The target is a tetratricopeptide repeat protein from Fischerella thermalis, and the binder is a nanobody, numbered sequentially along the chain shown.

Target sequence: MNRGIAYYRQGKYDLAIADYNQTLSINSKSVDAYINRGIAYRRQGKYKLAIADYHRAISFTNTTCHTAFYQNKSDHT

Starting binder sequence: QVQLQESGGGLVQAGGSLRLSCAASGSSISNYAGGWYRQAPGKQREFVAISLSSGTLYAGSVKGRFTISRDNAKNTVYLQMNSLEPEDTAVYYCNVFNSEASYWGQGTQVTVSA

Co-folded model of the target and the binder:
Amino acid sequence: MNRGIAYYRQGKYDLAIADYNQTLSINSKSVDAYINRGIAYRRQGKYKLAIADYHRAISFTNTTCHTAFYQNKSDHT
Amino acid sequence: QVQLQESGGGLVQAGGSLRLSCAASGSSISNYAGGWYRQAPGKQREFVAISLSSGTLYAGSVKGRFTISRDNAKNTVYLQMNSLEPEDTAVYYCNVFNSEASYWGQGTQVTVSA
């Protein structure tokens, strides 16, 4: 993952994506890896793949973060 | 076919707040992902936040301080920036994209003084 971020910052998006893919092969629910891969796909102009990765990141965040956030929001009334 | 006009940037003291606006024209952006990126002097442009139909995502460095939102009636994307720090100093760029196209604004300068 950290090597992939360094590749991304160098503009080496294919190498960045390869490292993110390796992270996801180990942890298929890594929110950070999906975010980073989606960002790299977007920089390559691969918008469908970027959107799919962002939705996956959100879906794994939603189980934990959105449940707590929604409960707090409904208490603000 | 979408044009973006950014506003709300400026100079602010550390700890302060700013609200950036990104007004879209030409077409509705309701089916677009809307996002904010920034570029600090001497650095590459980096992700800040994105809003999709399924929710929102933030960079770790701004999570809890920044909030992205949308007003579909005004065809506008917002970035509320609270607890600003000098490290947030950058040009902030609005972006919208869908499966076929991506559009960028010209950027708005945000400067946070100590």

Every structure and every ranking below is computed by a structure prediction model, and none has been tested at the bench.

## Step 1: positions 52, 57 and 99

This step puts isoleucine in place of Leu52, valine in place of Leu57 and leucine in place of Ser99. In the binder's CDR2 loop, Leu52 packs against the target's Tyr54, His55 and Ile58, and Leu57 against its Ile35, Tyr54, Ala57 and Ile58. Ser99, in CDR3, rests on the target's Lys48.

The trio ranks lower, so the starting design remains the running best. The model gives no reliable placement for the new side chains. Valine is smaller than leucine and may fill the greasy patch less well, but the three substitutions cannot be separated.

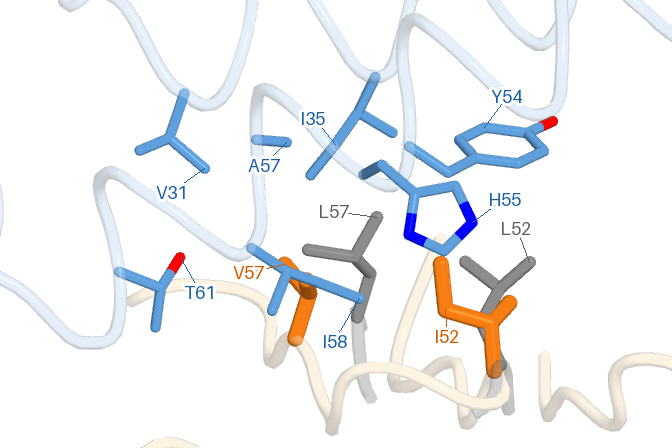
Isoleucine in place of Leu52 and valine in place of Leu57 (old side chains gray, new ones orange), near the target's Ile35, Tyr54 and Ile58 (blue). Each close-up shows one of several predicted models, with close polar atoms joined by dashes; the description keeps to bonds found in a majority of the models.

## Step 2: positions 52, 57 and 102

Here tyrosine replaces Leu52, threonine replaces Leu57, and tyrosine replaces Ser102. The two leucines make the CDR2 contacts described above; Ser102, in CDR3, packs on the target's Tyr47.

Predicted affinity is far lower, and the running best does not change. The new contacts cannot be read with confidence. One plausible factor is threonine at 57, which puts a polar group where leucine met mostly nonpolar surface.

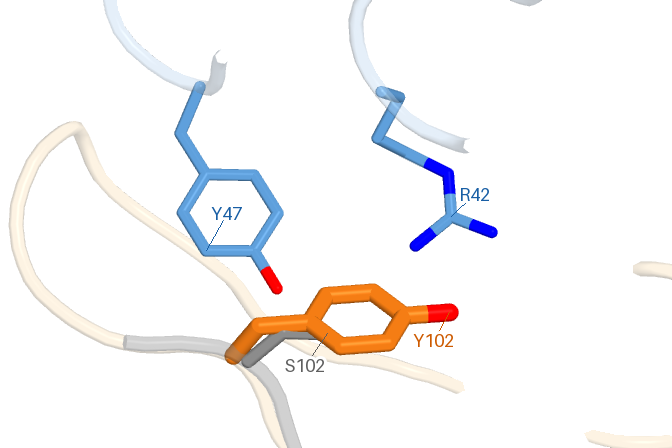
Tyrosine in place of Ser102, laid onto the earlier design's pose, with the target's Arg42 and Tyr47.

## Step 3: positions 53, 57 and 98

The substitutions are methionine in place of Ser53, valine in place of Leu57 and threonine in place of Asn98. Ser53, in CDR2, only grazes the target's His55, and Asn98, in CDR3, makes slight contact with Tyr47 and Ile51. Leu57 is the one with broad contacts.

This combination is predicted to diminish binding greatly, so it is dropped. Its interface is too uncertain to interpret. The lost bulk at 57 may contribute, though the other two changes could matter as much.

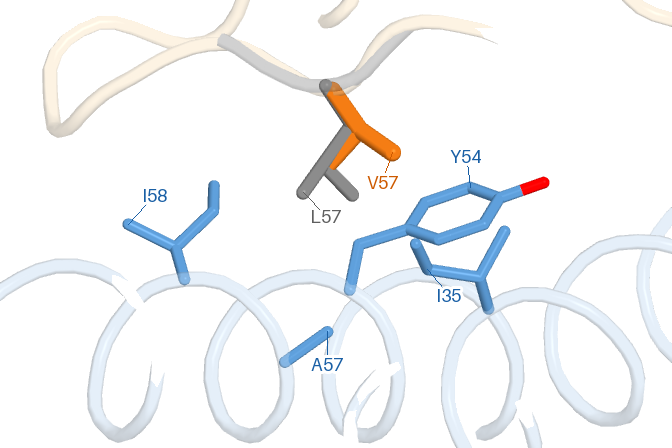
Valine in place of Leu57, laid onto the earlier design's pose, with the target's Ile35, Tyr54, Ala57 and Ile58.

## Step 4: positions 52, 99 and 101

Glutamate takes the place of both Leu52 and Ser99, and isoleucine the place of Ala101. Leu52 packs on the target's Tyr54, His55 and Ile58, Ser99 on its Lys48, while Ala101, in CDR3, lightly touches Tyr47.

The variant ranks lower and is not carried forward. No dependable contacts emerge, so a charge pairing between Glu99 and the target's Lys48 cannot be confirmed. Glutamate at 52 probably suits its partly nonpolar surroundings poorly.

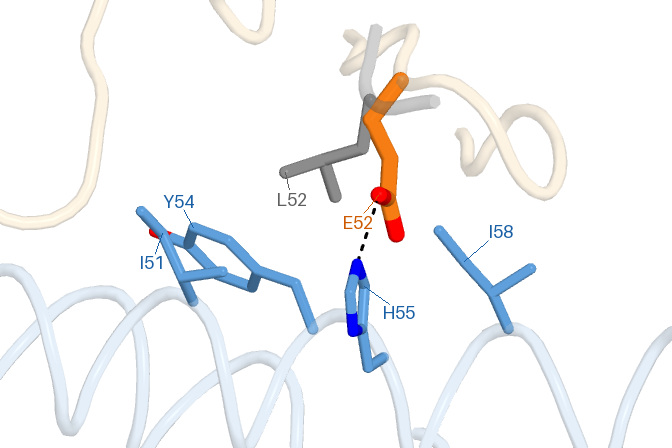
Glutamate in place of Leu52, with the target's Ile51, Tyr54, His55 and Ile58.

## Step 5: positions 54, 56 and 95

Lysine goes in at three places, replacing Ser54, Thr56 and Asn95. In CDR2, Ser54 hydrogen-bonds to the target's His55 and packs on Ile58, which Thr56 just brushes. Asn95, in CDR3, hydrogen-bonds to the target's Arg42.

Binding is predicted to fall sharply, and the running best stands. The model does not settle on new contacts. Like charges repel, so a lysine at 95 near the target's Arg42 is a likely problem, though not an isolated one.

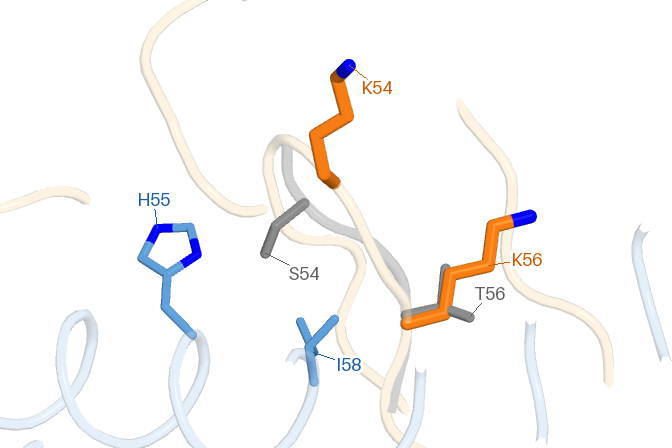
Lysine in place of Ser54 and of Thr56, laid onto the earlier design's pose, with the target's His55 and Ile58.

## Step 6: positions 50, 52 and 95

Valine stands in for Ile50, phenylalanine for Leu52 and phenylalanine for Asn95. Ile50, in CDR2, packs on the target's Tyr54, beside the Leu52 contacts; Asn95 supplies the hydrogen bond to Arg42.

The trio ranks lower than the running best, which is kept. The altered side chains have no trustworthy positions. Phenylalanine at 95 cannot form a side-chain hydrogen bond, which may explain part of the drop.

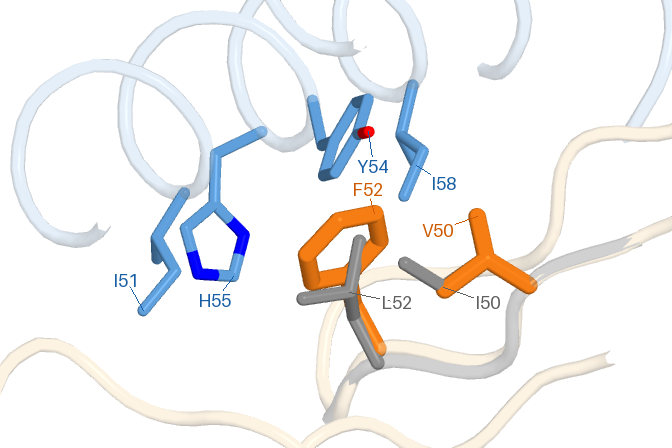
Valine in place of Ile50 and phenylalanine in place of Leu52, laid onto the earlier design's pose, with the target's Tyr54, His55 and Ile58.

## Step 7: position 97

A single substitution puts leucine in place of Phe97. This CDR3 residue packs on the target's Arg42, Tyr47, Ile51 and Tyr54.

Predicted affinity is higher, and Leu97 enters the running best. Leucine keeps the contacts with Tyr47 and Ile51, while those with Arg42 and Tyr54 fade; elsewhere, the binder's Ser54 no longer packs on the target's Ile58. Fewer contacts do not explain a gain. Perhaps a smaller nonpolar side chain simply fits better here.

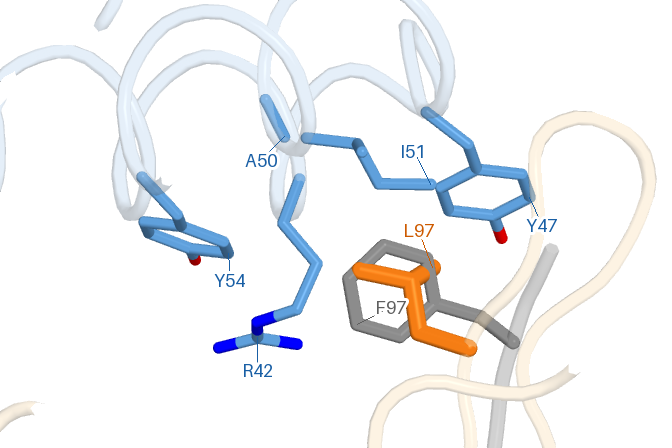
Leucine in place of Phe97, with the target's Arg42, Tyr47, Ile51 and Tyr54.

## Step 8: position 52

Threonine replaces Leu52, alone. The leucine still packs on the target's Tyr54, His55 and Ile58.

The change is predicted to diminish binding severely, so Leu52 is retained. Where threonine's contacts end up is unclear. Since nothing else changes, the drop belongs to this substitution in this background; threonine's smaller nonpolar surface is a reasonable suspect.

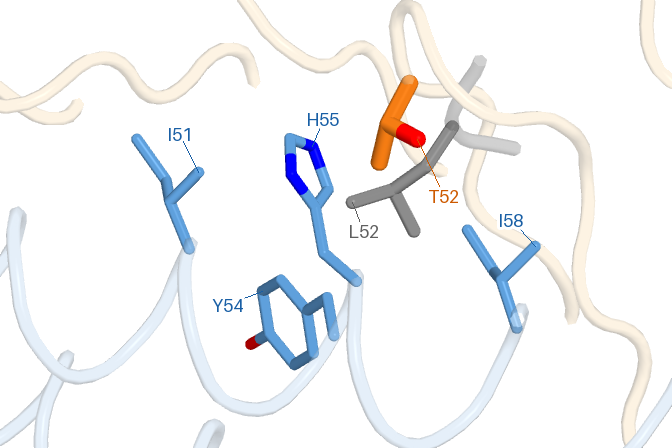
Threonine in place of Leu52, with the target's Tyr54, His55 and Ile58.

## Step 9: positions 55, 57 and 95

Tyrosine replaces Gly55, valine replaces Leu57 and tyrosine replaces Asn95. Gly55, in CDR2, sits at the edge of the target's Ile58; Leu57 keeps its wide nonpolar contacts; Asn95 now makes only marginal contact with Arg42.

The combination ranks far lower and is set aside. Its contacts are not resolved. Two large aromatic side chains arrive where the old residues touched little, so crowding is possible, but the cause stays open.

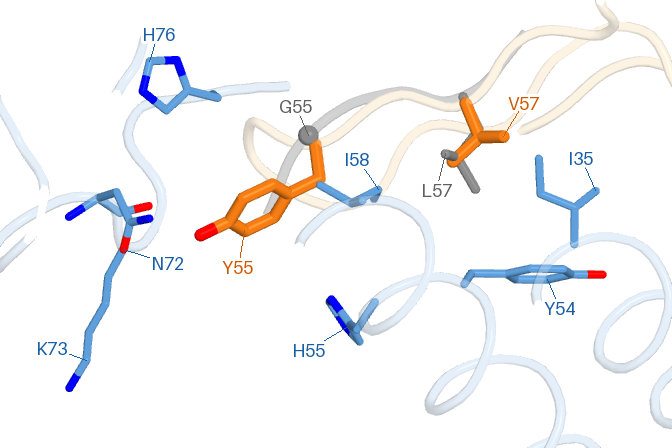
Tyrosine in place of Gly55 and valine in place of Leu57, laid onto the earlier design's pose, with the target's Ile35, Tyr54, His55 and Ile58.

## Step 10: position 57

Tryptophan in place of Leu57 is the only substitution. The leucine packs on the target's Ile35, Tyr54, Ala57 and Ile58.

Predicted affinity drops a long way, and Leu57 stays. The model offers no firm pose for tryptophan. It is nonpolar enough for this patch but much larger than leucine, so size is the likely difficulty.

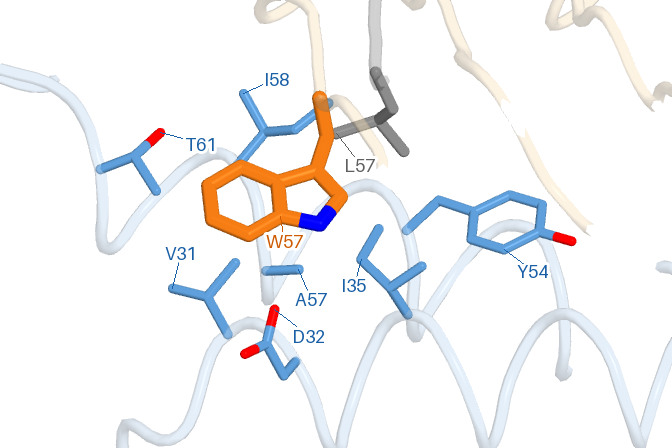
Tryptophan in place of Leu57, with the target's Ile35, Tyr54, Ala57 and Ile58.

## Step 11: positions 54, 99 and 102

Three substitutions come together: threonine in place of Ser54, proline in place of Ser99 and aspartate in place of Ser102. Ser54 hydrogen-bonds to the target's His55, Ser99 packs on Lys48, and Ser102 packs on Tyr47.

The set is predicted to boost binding, and all three join the running best. Thr54 keeps the hydrogen bond and also packs on His55. Pro99 reaches Ile51 as well as Lys48. Asp102 contacts Arg42 and Tyr47 and forms a salt bridge with Arg42. That pairing of opposite charges is an attractive explanation, but the shares are unknown.

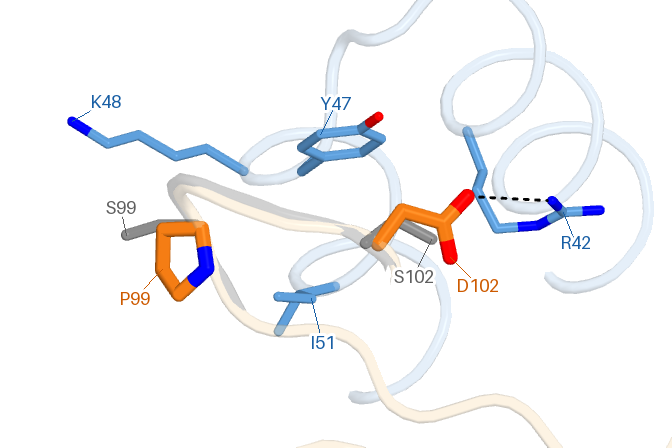
Proline in place of Ser99 and aspartate in place of Ser102, with the target's Arg42, Tyr47, Lys48 and Ile51.

## Step 12: positions 56, 95 and 102

Lysine replaces Thr56, valine replaces Asn95 and phenylalanine replaces Asp102. Thr56 and Asn95 have only slight contact, with the target's Ile58 and Arg42 respectively. Asp102 holds the salt bridge to Arg42.

The result ranks far lower, leaving the running best as it was. The new arrangement is not predicted confidently. Phenylalanine has no charge to offer Arg42, so losing the salt bridge probably hurts, alongside whatever the other two changes do.

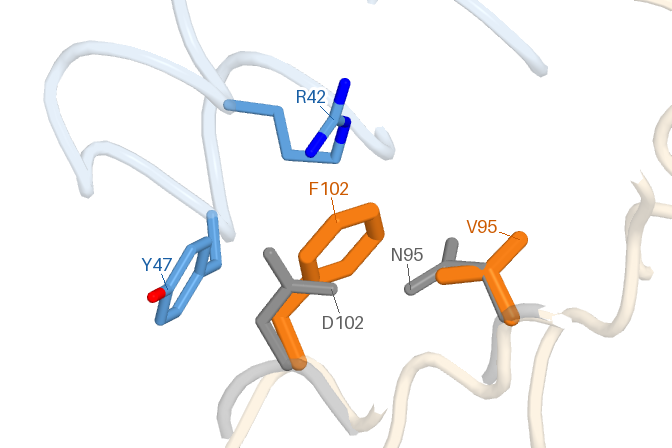
Valine in place of Asn95 and phenylalanine in place of Asp102, laid onto the earlier design's pose, with the target's Arg42 and Tyr47.

## Step 13: positions 55, 56 and 57

Three neighbours in CDR2 change: isoleucine for Gly55, valine for Thr56 and methionine for Leu57. The first two barely meet the target's Ile58, whereas Leu57 covers Ile35, Tyr54, Ala57 and Ile58.

Binding is predicted to weaken greatly, and none of the three is kept. No contacts can be assigned with confidence. Methionine is nonpolar like leucine, so polarity at 57 is not the answer; the contacts leave the cause unexplained.

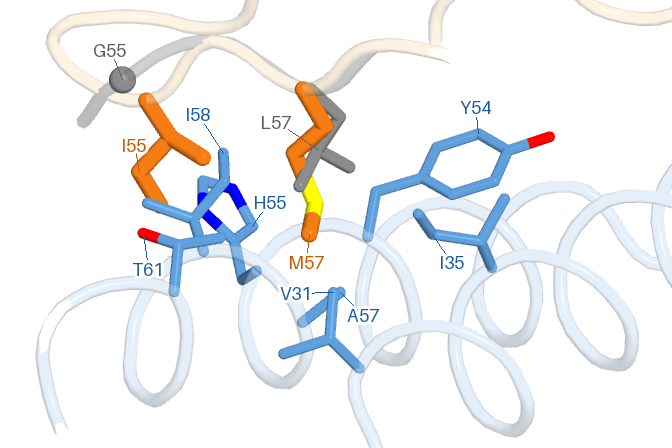
Isoleucine in place of Gly55 and methionine in place of Leu57, laid onto the earlier design's pose, with the target's Ile35, Tyr54, Ala57 and Ile58.

## Step 14: positions 50, 97 and 99

Lysine replaces Ile50, methionine replaces Leu97 and valine replaces Pro99. Ile50 packs on the target's Tyr54, Leu97 on Arg42, Tyr47 and Ile51, and Pro99 on Lys48 and Ile51.

This variant ranks lower, so the running best is unchanged. Lys50 still packs on Tyr54, Met97 adds Tyr54, and Val99 loses Ile51. The binder's Asp102 gains a hydrogen bond to Tyr47. A charged lysine in place of a nonpolar residue is one possible cost.

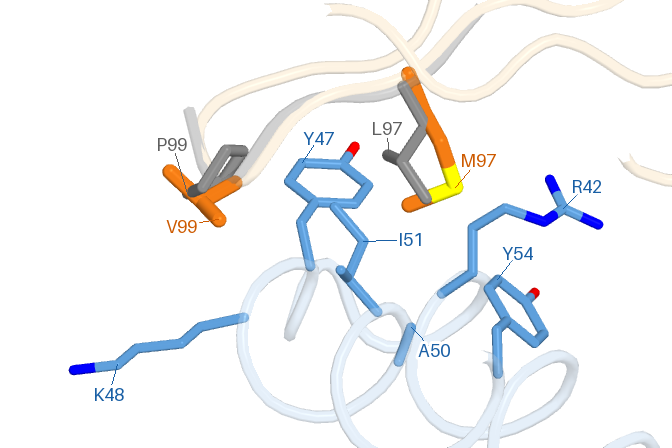
Methionine in place of Leu97 and valine in place of Pro99, with the target's Arg42, Tyr47, Lys48, Ile51 and Tyr54.

## Step 15: position 97

Methionine in place of Leu97 is now made alone. The leucine packs on the target's Arg42, Tyr47 and Ile51.

Predicted affinity is about level, and leucine is kept. Methionine adds contacts with the target's Ala50 and Tyr54, and Asp102 gains a hydrogen bond to Tyr47 but stops packing on Arg42. Both side chains are flexible and nonpolar, which may be why they rank alike. Methionine alone therefore seems unlikely to account for the drop in the previous step.

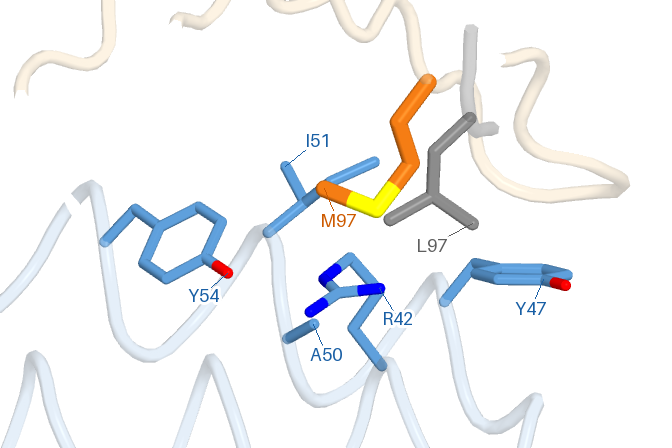
Methionine in place of Leu97, with the target's Arg42, Tyr47, Ala50, Ile51 and Tyr54.

## Step 16: positions 56, 97 and 100

Isoleucine replaces both Thr56 and Leu97, and serine replaces Glu100. Thr56 has a faint contact with the target's Ile58, Leu97 packs on Arg42, Tyr47 and Ile51, and Glu100, in CDR3, skims Tyr47.

The trio ranks lower and is discarded. The whole pose shifts: Ile56 packs on the target's Cys65, Ile97 loses Ile51, and Ser100 still just skims Tyr47. The lost nonpolar contact at 97 may matter, but the shift blurs any single cause.

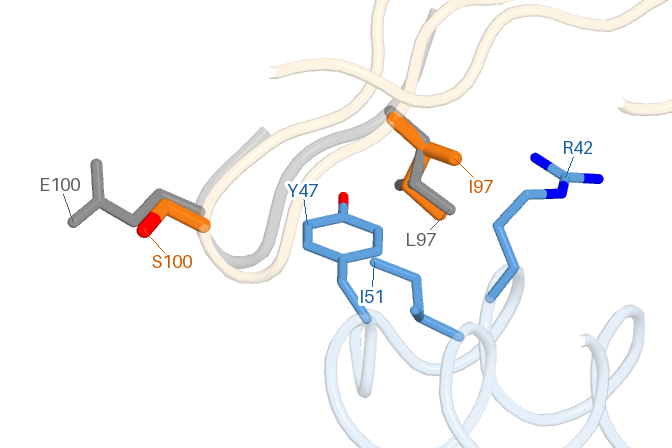
Isoleucine in place of Leu97 and serine in place of Glu100, with the old binder laid onto the new pose, near the target's Arg42, Tyr47 and Ile51.

## Step 17: positions 51, 52 and 101

Tyrosine replaces Ser51, threonine replaces Leu52 and valine replaces Ala101. Ser51, in CDR2, has no steady contact with the target. Leu52 packs on Tyr54, His55 and Ile58, and Ala101 is at the margin of Tyr47.

The set ranks higher, and all three substitutions are carried forward. Thr52 retains the leucine's contacts and adds a hydrogen bond to His55. Ile50 now also packs on the target's Ile39, while Asp102 gains a hydrogen bond to Tyr47 and loses its packing on Arg42. Tyr51 and Val101 gain no clear contact. Threonine can pair with polar His55, yet it ranked far lower alone in step 8, so its benefit appears to depend on context.

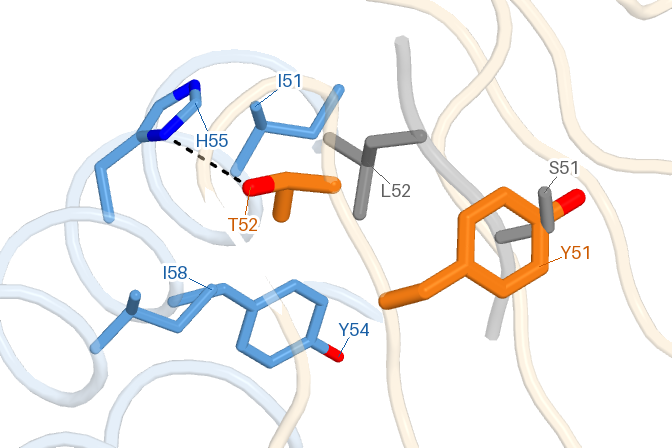
Tyrosine in place of Ser51 and threonine in place of Leu52, with the target's Tyr54, His55 and Ile58.

## Step 18: position 52

Serine in place of Thr52 is the sole substitution. Thr52 packs on the target's Tyr54, His55 and Ile58 and hydrogen-bonds to His55.

Predicted affinity is far lower, and Thr52 remains. Serine's contacts are not modelled reliably. It keeps the hydroxyl but lacks threonine's methyl group, suggesting that the small nonpolar part matters too.

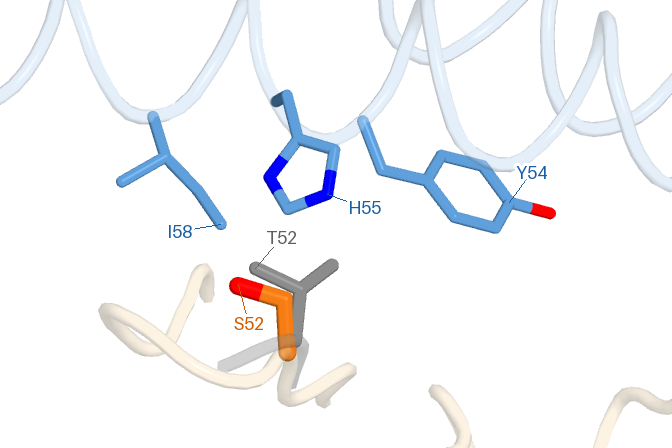
Serine in place of Thr52, laid onto the earlier design's pose, with the target's Tyr54, His55 and Ile58.

## The final design

The overall best is the design from step 17, which ranks far higher than the start. It carries Tyr51, Thr52, Thr54, Leu97, Pro99, Val101 and Asp102, and its predicted interface is moderately confident.

Final binder sequence: QVQLQESGGGLVQAGGSLRLSCAASGSSISNYAGGWYRQAPGKQREFVAIYTSTGTLYAGSVKGRFTISRDNAKNTVYLQMNSLEPEDTAVYYCNVLNPEVDYWGQGTQVTVSA

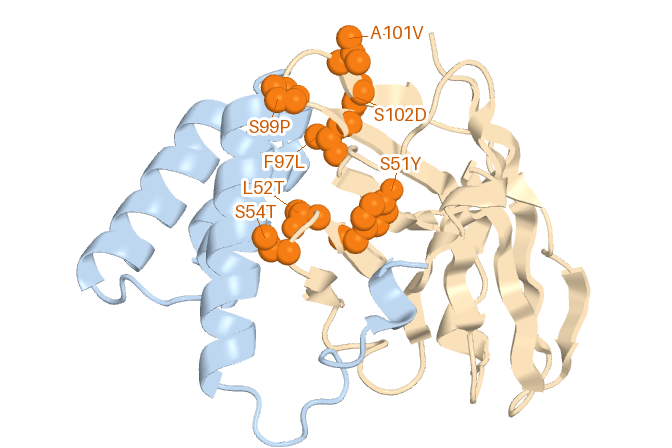
The whole final complex, with the target pale blue, the binder pale orange and the side chains that differ from the start shown as orange spheres.

## What this target wants from a binder

The predictions favor a medium-sized nonpolar side chain at binder position 57, facing the target's Ile35, Tyr54, Ala57 and Ile58. Leucine outlasts every replacement tried; tryptophan fails alone, while valine, threonine and methionine were tested only in company. At 97, leucine or methionine serves about equally well against Tyr47 and Ile51, and leucine ranks above phenylalanine.

Position 52 favors threonine in the final background, with both its hydroxyl and its methyl group apparently useful beside His55. In an earlier background, leucine was much better. At 54, threonine supports the contact with His55.

Near the target's Arg42, aspartate at 102 is favored for its negative charge, and proline at 99 accompanies it; they arrived together with Thr54, so their separate worth is unproven. Asn95 is best left alone, as every set that changed it ranked lower, including one with lysine. Sets that altered Ile50, Gly55 or Thr56 also ranked lower, though none isolates those positions. The predictions advise against oversized side chains at 57, and against carrying a substitution into a new background without testing it again.